Side-chain substitutions in a minibinder against a Bdellovibrio DUF2844 protein

The target was a DUF2844 domain-containing protein from an unclassified Bdellovibrio.

Target sequence: MKLHFCGLLMGAFIPLFSMTANAALGDQLVTTSSTATARKATSSGSSYSVSEATTDDGVKVRQYADSQGRVFGISWKGATLPPLSELLGTYLPEYKKEVKARGRQFGRRSLKISTDNIVVEGSSRQTDQRGRAYIPANLPQGFDLKEINFNE

Starting binder sequence: ESEEEIDELWDEVIDGDPELVGPDVGSDFESEEEIDAFIRRNERRIKDPEQRRKFRRFIRLQGRLNLRRARQ

A model of the two together, with the target as the first chain:
Amino acid sequence: MKLHFCGLLMGAFIPLFSMTANAALGDQLVTTSSTATARKATSSGSSYSVSEATTDDGVKVRQYADSQGRVFGISWKGATLPPLSELLGTYLPEYKKEVKARGRQFGRRSLKISTDNIVVEGSSRQTDQRGRAYIPANLPQGFDLKEINFNE
Amino acid sequence: ESEEEIDELWDEVIDGDPELVGPDVGSDFESEEEIDAFIRRNERRIKDPEQRRKFRRFIRLQGRLNLRRARQ
């Protein structure tokens, strides 16, 4: 055995999959050296963090994670459309189903999808794409929903 | 009938890549140049050529409908 086997397994490929610049809703928070993170507390004293990074397309993304590092909310702002498949993760099929059920609604610059499992809200202008998504059941106790934003 | 074609394209774009069709995209275009700039800015992320073509066609048709309605 086996040293050749071990060398083959070890190293070359684990780092190859660093497609984790932003974690999806419900997943463990992932940060890099370029991620800005602030720790905060709710009115009930529950701890959470806000982490901001920028995608390759220039979209700023904030990830809101509980004390265990689980992402319960996200917000975005940018000139290009947000990468919702990455940000919504396993919630993407439910989002897609709800968007299709609403149908195309031309003339409305905003969207709100609300189910028991997720809420997704967004507004769209040519060069100003903004929105947020969160898991209602995962909000830390005392968390103020207005904290999930990109008002700036 | 133009609305029907746009609705069909919208459904197809949602099936392939719904992140490219969020809130009412294209309701604020005021010119063909703005439509084209939006497409160029956003299509680079779309890896599948067929999905990229559907995205371009959808945005163009919806944007042009907006331009026609704004001028009436």
């Amino acid at each position: 055995m086996k040293l050749h086997f071990c060398g083959l397994l070890m190293g070359a490929f684990i780092p190859l999959f660093s497609m984790t610049a932003n974690a999806a809703l419900g997943d463990q928070l992932v940060t890099t050296s370029s991620t800005a993170t602030a720790r905060k507390a709710t009115s009930s004293g529950s701890s959470y963090s806000v982490s901001e990074a920028t995608t390759d397309d220039g979209v700023k993304v904030r990830q809101y994670a509980d004390s265990q590092g689980r992402v319960f909310g996200i917000s975005w702002k940018g000139a290009t459309l947000p990468p919702l498949s990455e940000l919504l993760g396993t919630y993407l099929p439910e989002y897609k189903k709800e968007v299709k059920a609403r149908g195309r609604q031309f003339g409305r610059r905003s969207l709100k999808i609300s189910t028991d499992n997720i809420v997704v809200e967004g507004s769209s202008r040519q060069t100003d794409q903004r929105g947020r998504a969160y898991i209602p059941a995962n909000l830390p106790q005392g968390f103020d929903l207005k904290e999930i934003n990109f008002n700036e | 009938e133009s609305e029907e074609e746009i609705d069909e394209l919208w459904d197809e774009v949602i099936d392939g890549d719904p992140e490219l069709v969020g809130p009412d995209v294209g309701s604020d275009f005021e010119s063909e140049e703005e439509i084209d700039a939006f497409i160029r800015r956003n299509e680079r992320r779309i890896k599948d050529p067929e999905q990229r073509r559907k995205f371009r066609r959808f945005i163009r048709l919806q944007g042009r409908l907006n331009l026609r309605r704004a001028r009436q």

All structures and outcomes here were computed predictions, and none was measured in a lab.

The first candidate was I6->L + L20->K + N42->D, with the starting binder as the reference. In the binder, I6 on helix 1 lay against target R104, loop residue L20 grazed target L81, and N42 on helix 2 touched target T80 and L81, hydrogen bonding to the latter's backbone. Predicted affinity went down sharply. L6 kept its contact, but K20 found no lasting partner and D42 only brushed target T80. Aspartate lacks asparagine's hydrogen bond donor, a plausible cause, though K20 may have contributed.

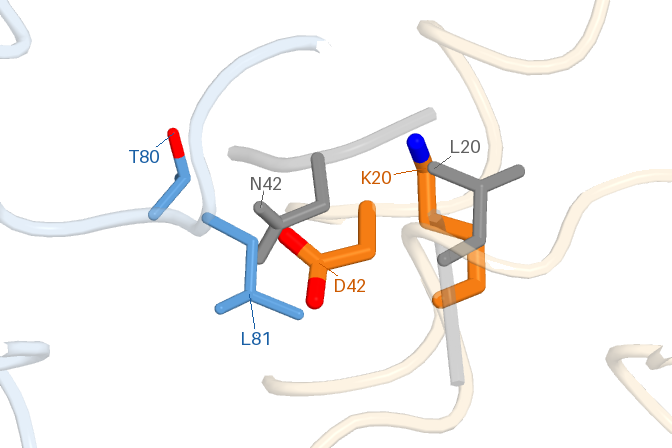
N42->D and L20->K near target T80 and L81, with old side chains gray, new ones orange and target residues blue. Here and below, any dashes link polar atoms that lie close in one sampled model; the text goes by what most predictions agree on, which may be fewer bonds.

Next came W10->Y + P23->E + D24->E. Binder W10, on helix 1, covered target V99, K100, G103 and R104, while in the loop P23 met target L111 and G122, and D24 met target R108 and R109. Modelled engagement was comparable to the reference. Y10 lost only target K100, E24 kept target R108, and E23 switched to target Q105 and a salt bridge with R102, perhaps offsetting the losses.

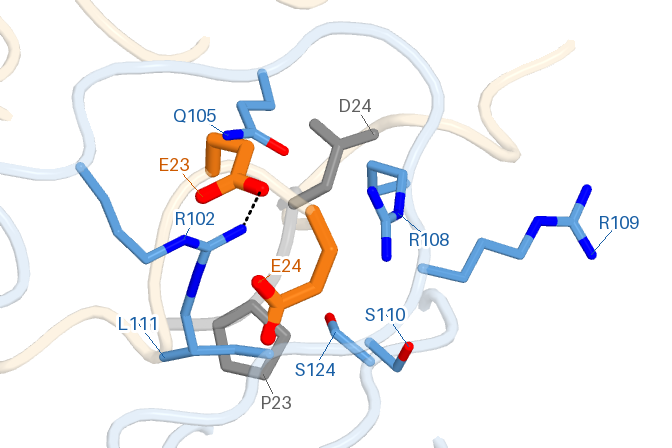
D24->E and P23->E near target R102, Q105, R108, R109 and L111.

In D15->Q + D28->V + E34->Q, three acids became neutral. Binder D15, on helix 1, had paired with target K100, loop residue D28 had touched target R109, R125 and Q126, and both D28 and helix 2's E34 had hydrogen bonded to that glutamine. The candidate was predicted to bind worse and was dropped. The salt bridge and those hydrogen bonds disappeared, although V28 and Q34 kept their neighbours. This basic, polar surface probably needed more than a fit in shape.

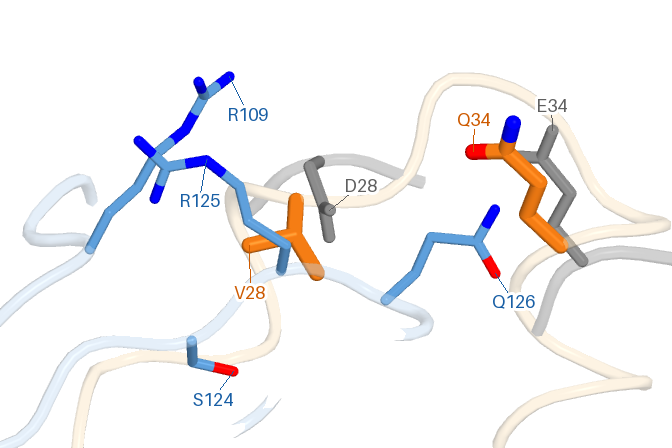
D28->V and E34->Q beside target R109, R125 and Q126.

P18->V + E19->Y + G22->E changed the binder's long loop, where P18 rested on target L92 and K96, E19 met target P83 and hydrogen bonded to S85, and G22 skimmed target Y95. Computed affinity turned out essentially unchanged. V18 and Y19 largely let go, while E22 reached target S124. Either the old contacts mattered little or the new one compensated.

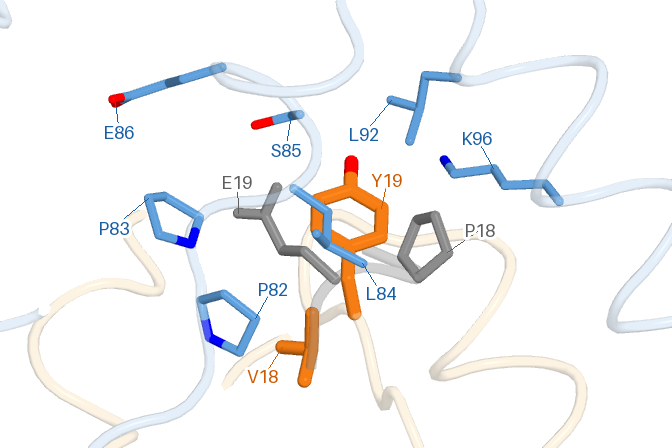
E19->Y and P18->V near target P83, S85, L92 and K96.

The next candidate was L20->Y + R45->Q + Q62->D. Binder L20 had grazed target L81, and R45 on helix 2 had paired with target D57 and bonded to the L81 and P82 backbone. On helix 3, Q62 had touched target F106 and hydrogen bonded to R104. Engagement faded in the prediction. Y20 settled against target L81 and D62 gained a salt bridge to target R104 while losing F106, but Q45 gave up the bonds to target D57 and P82. Glutamine may have lacked the reach and donors to replace arginine, though its effect was not isolated.

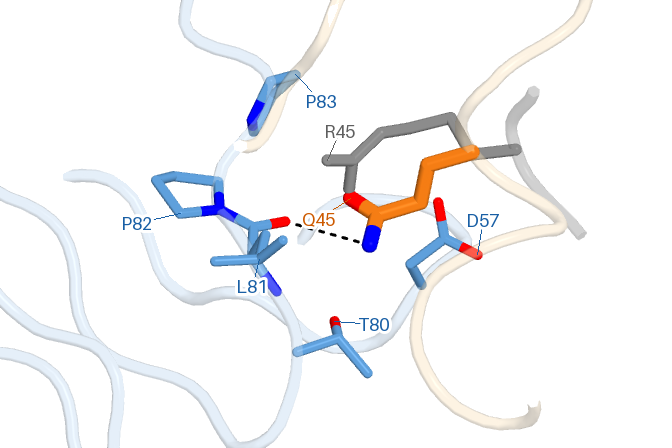
R45->Q beside target D57, L81 and P82.

I6->L + P23->Q + D24->E revisited binder I6 at target R104, P23 at target L111 and G122, and D24 at target R108 and R109. Predicted affinity stayed about the same. Of those partners only target G122 was lost, so the sites appeared tolerant. This also made I6->L an unlikely cause of the first candidate's decline.

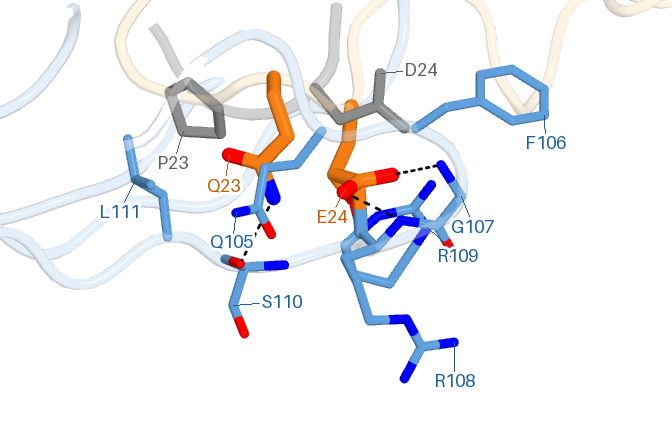
D24->E and P23->Q near target R108, R109 and L111.

In I14->L + D15->E + E34->Q, the binder's old I14 had touched target K100 from helix 1, D15 had bonded to target K96 and K100, and E34 had hydrogen bonded to target Q126. This one was a keeper, predicted to bind better, and became the reference. L14 spread across target K96, V99 and K100. E15 kept its backbone hydrogen bond to target K96 but lost the K100 salt bridge, and Q34 still bonded to target Q126. Leucine probably fitted the valine and the lysines' hydrocarbon stems better, although the gain belonged to all three substitutions together.

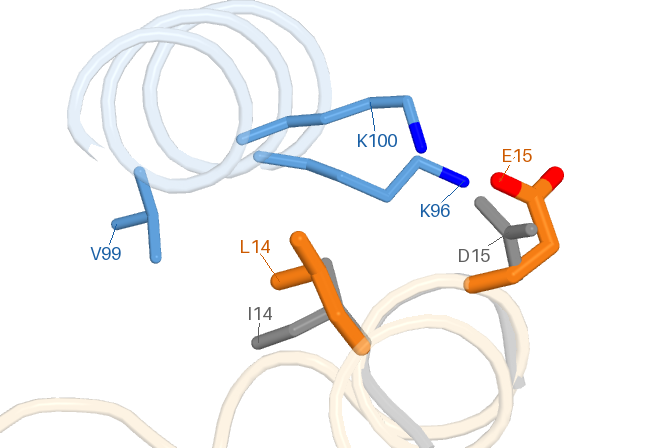
I14->L and D15->E beside target K96, V99 and K100.

I6->W + W10->Q + L14->E altered the face of binder helix 1, where I6 met target R104 and W10 and L14 shared the patch around target V99 and K100. Computed affinity came out lower than for the new reference. W6 added target F106, but Q10 held only target R104 and E14 hardly reached target K100. Binder E3 and D7 also lost their salt bridges to target R104. Despite its lysines, the patch seemed to prefer nonpolar cover.

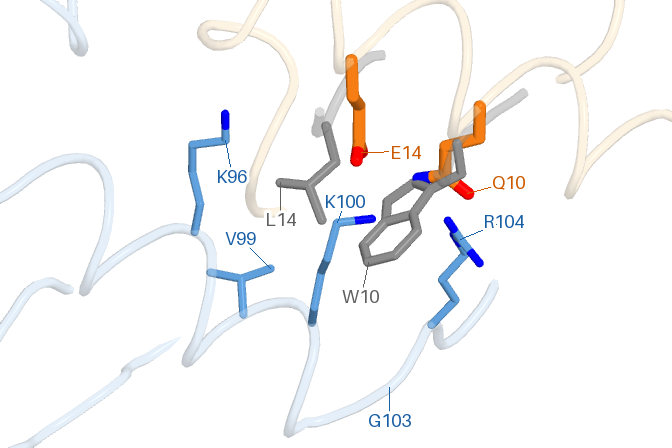
W10->Q and L14->E near target K96, V99, K100 and R104.

Then came P18->V + D28->Y + R69->W. Binder P18 had lain against target L92, Y95 and K96, D28 had touched target R125 and hydrogen bonded with Q126, and R69 on helix 3 had met target F106. Modelled engagement weakened. V18 lost contact, W69 stayed on target F106, and Y28 exchanged the bonds with target Q126 for one to S124. Since P18->V had been tolerated earlier, position 28 was the stronger suspect, with both valine and tyrosine giving up the same bonds.

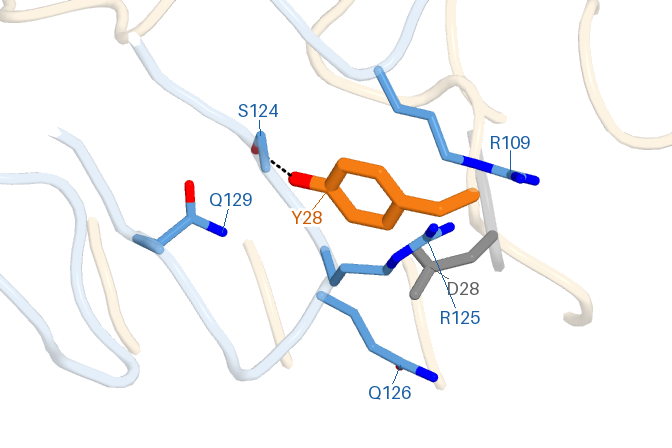
D28->Y beside target S124, R125 and Q126.

For L20->S + S27->E + R41->T, binder L20 had skimmed target L81, loop residue S27 had hydrogen bonded to target R109, and R41 on helix 2 had touched target A79 and T80 and bonded to the Q126 backbone. The predicted effect on engagement was negligible. S20 remained peripheral, E27 formed a salt bridge with target R109, and T41 kept only target T80. The arginine may have been dispensable, or the new charge pair made up for it.

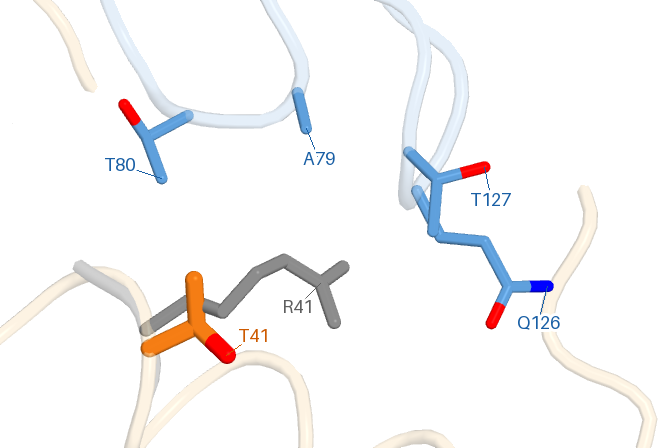
R41->T near target A79, T80 and Q126.

I6->V + F38->E + R41->Y replaced binder I6 at target R104, F38 of helix 2 at target L81 and Q126, and R41 at target A79, T80 and Q126. It was dropped, with much worse predicted binding. V6 kept its partner and Y41 moved to target T127, but E38 made only glancing contacts, and binder S27 and D28 each lost a hydrogen bond. Putting a charge where a ring had covered target L81 was the likeliest problem, given that position 41 had already tolerated a change.

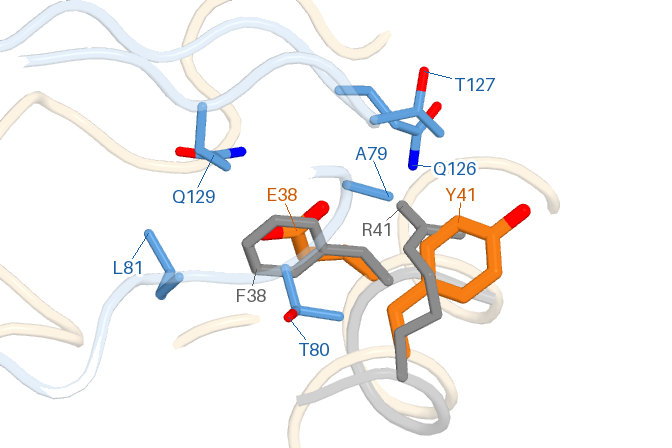
R41->Y and F38->E near target T80, L81, Q126 and T127.

In S27->E + F38->M + N66->W, binder S27 had bonded to target R109, F38 had met target L81 and Q126, and N66 on helix 3 had touched target F106. Computed affinity turned out about level with the reference. E27 and W66 both lay by target F106 and G107, and M38 still covered target L81. The contrast with glutamate suggested that position 38 needed a hydrophobic side chain, though not necessarily a ring.

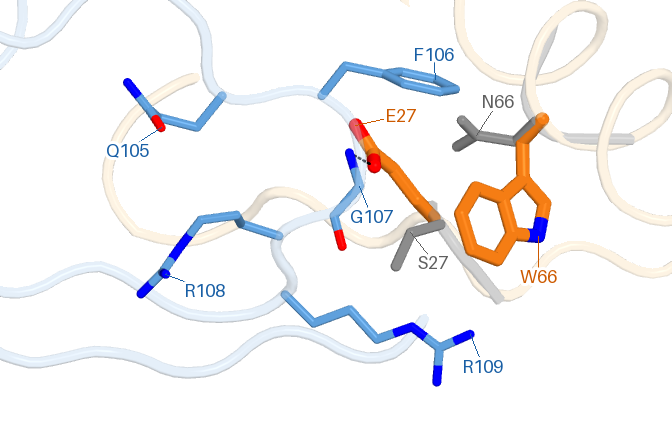
S27->E and N66->W near target F106, G107 and R109.

V21->T + R41->E + F55->V followed. Binder loop residue V21 had brushed target V99, R41 had reached target A79, T80 and Q126, and F55 on helix 3 had rested against target L81. Predicted engagement held steady. T21 and E41 made only faint contact and V55 had no lasting partner, while binder E19 picked up target L81 and P82. Neither R41 nor F55 appeared essential here, though that shift may have cushioned their loss.

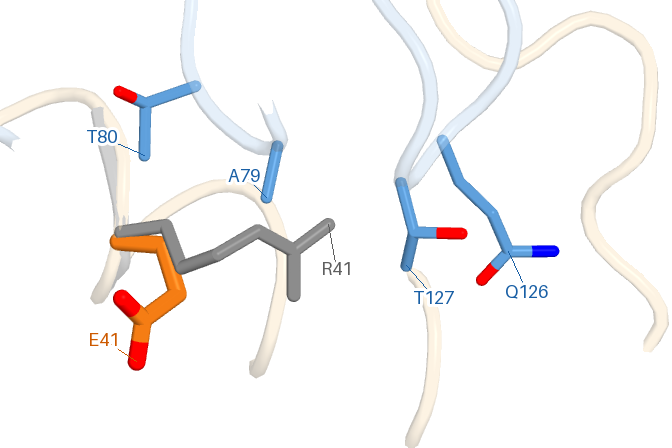
R41->E near target A79, T80 and Q126.

With W10->Y + E15->R + Q62->Y, the affected contacts were those of binder W10 with target V99, K100, G103 and R104, E15 with target K96, and Q62 with target R104 and F106. Modelled engagement was reduced relative to the reference. Y10 retained only target R104, R15 lost the backbone bond, and Y62 bonded to target G107 instead of R104. Tyrosine at position 10 had been tolerated before, so repulsion between R15 and the target's lysines, or bulk at position 62, seemed more likely causes.

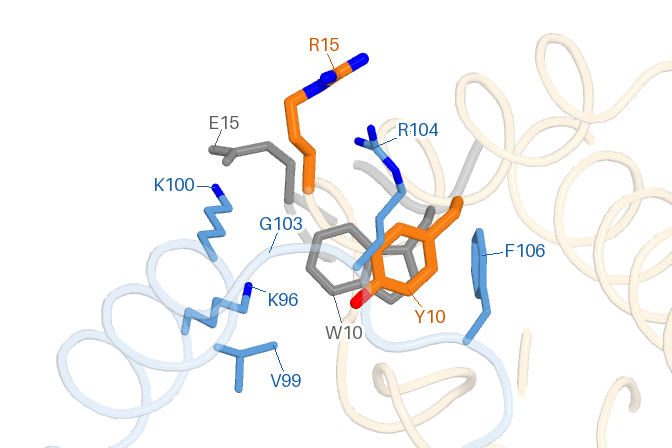
W10->Y and E15->R beside target K96, V99, K100 and R104.

In G16->E + E30->K + Q62->N, neither binder G16 on helix 1 nor E30 in the loop had a stable target partner, whereas Q62 had met target R104 and F106. The candidate was predicted to bind better and was kept as the reference. E16 and K30 also made no lasting contact, and N62 preserved the hydrogen bond to target R104 while leaving F106. Elsewhere, binder V25 gained target S124 and R125 as other loop contacts slipped. These changes did not clearly explain the improvement.

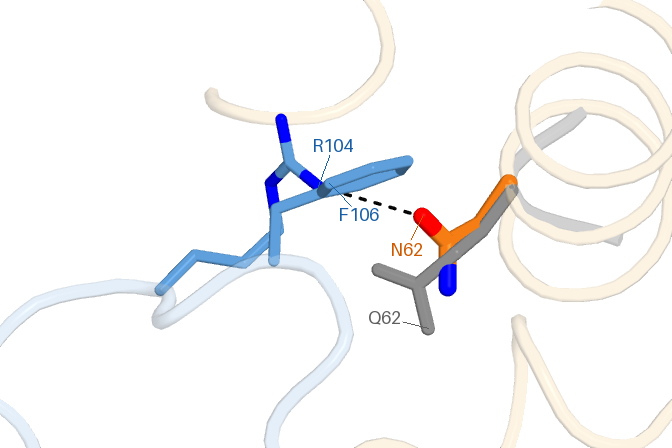
Q62->N beside target R104 and F106.

E3->K + L14->R + N62->R changed binder E3 and N62, which had both bonded to target R104, and L14, which had covered target K96, V99 and K100. Computed affinity turned out far lower. K3 and R62 moved to target F106, R14 only grazed target V99, and binder W10 lost target V99 and G103. Added positive charge facing a basic surface probably compounded the loss of leucine's nonpolar fit.

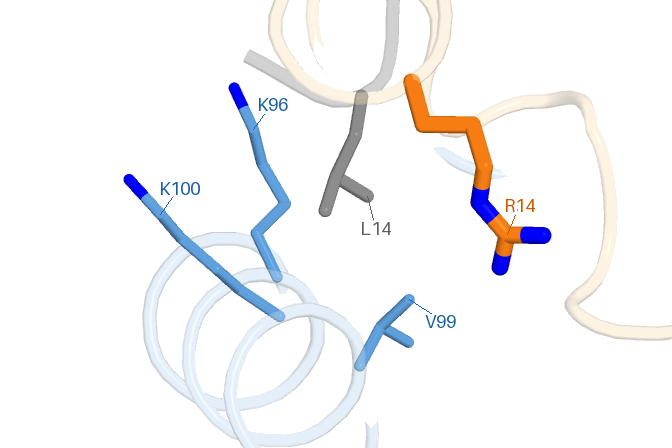
L14->R beside target K96, V99 and K100.

In D24->A + F29->Y + F55->V, binder D24 had hydrogen bonded to the backbone of target G107 and R108, loop residue F29 had touched target Q126, and F55 had met target L81. Predicted engagement fell away steeply. A24 lost those bonds and shifted to target R109 and S110, Y29 kept its partner, and V55 lost contact. Binder P18 and E19 also shed contacts. Because F55->V and D24->E had been tolerated, albeit in earlier references, the likeliest reading was that alanine removed an anchor for the loop.

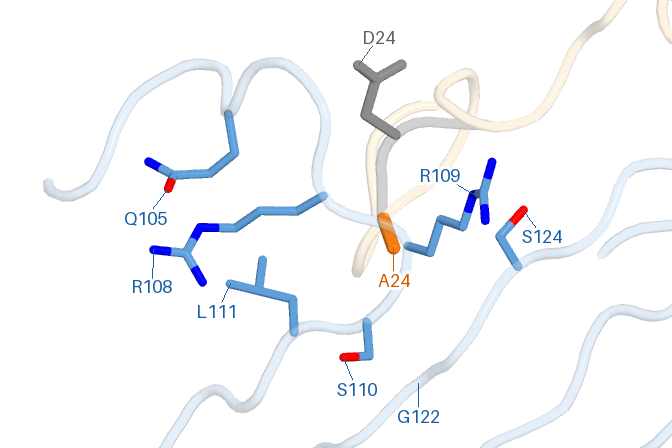
D24->A near target R108, R109 and S110.

The best design overall carried I14->L + D15->E + E34->Q together with G16->E + E30->K + Q62->N. It had a confidently modelled interface and was predicted to bind far better than the starting binder.

Final binder sequence: ESEEEIDELWDEVLEEDPELVGPDVGSDFKSEEQIDAFIRRNERRIKDPEQRRKFRRFIRLNGRLNLRRARQ

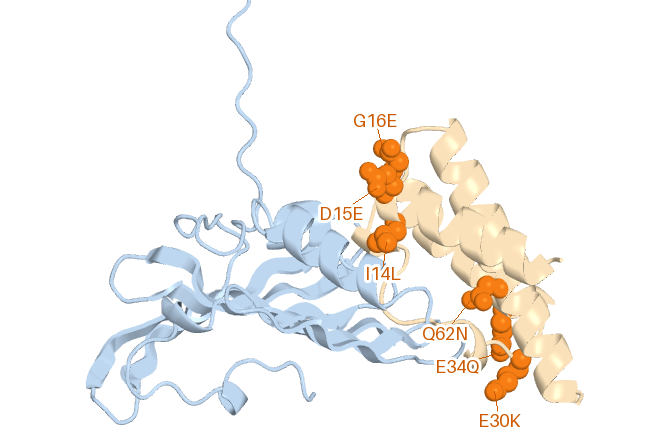
The final complex, with the target pale blue, the binder pale orange and side chains that differ from the start as orange spheres.

Since substitutions always came in groups, the preferences of single positions remained inferences. On binder helix 1, the predictions favored an aromatic residue at 10 and leucine at 14 over the patch around target V99, with acids at 3, 7 and 15 facing target R104 and K96. An amide at binder position 62 also suited target R104. Around target L81, they favored a hydrophobic side chain at binder position 38, with N42 and R45 donating hydrogen bonds to the target backbone. In the binder's loop, they favored an acid at 24 beside target G107 and R108, and aspartate at 28 against target R125 and Q126.

Binder positions 19, 23, 27, 41 and 66 looked more forgiving. The changes the predictions argued against were positive charge facing target K96, K100 and R104, charged replacements at binder positions 14 and 38, and side chains that gave up the hydrogen bonds made by binder D24, D28 and N42.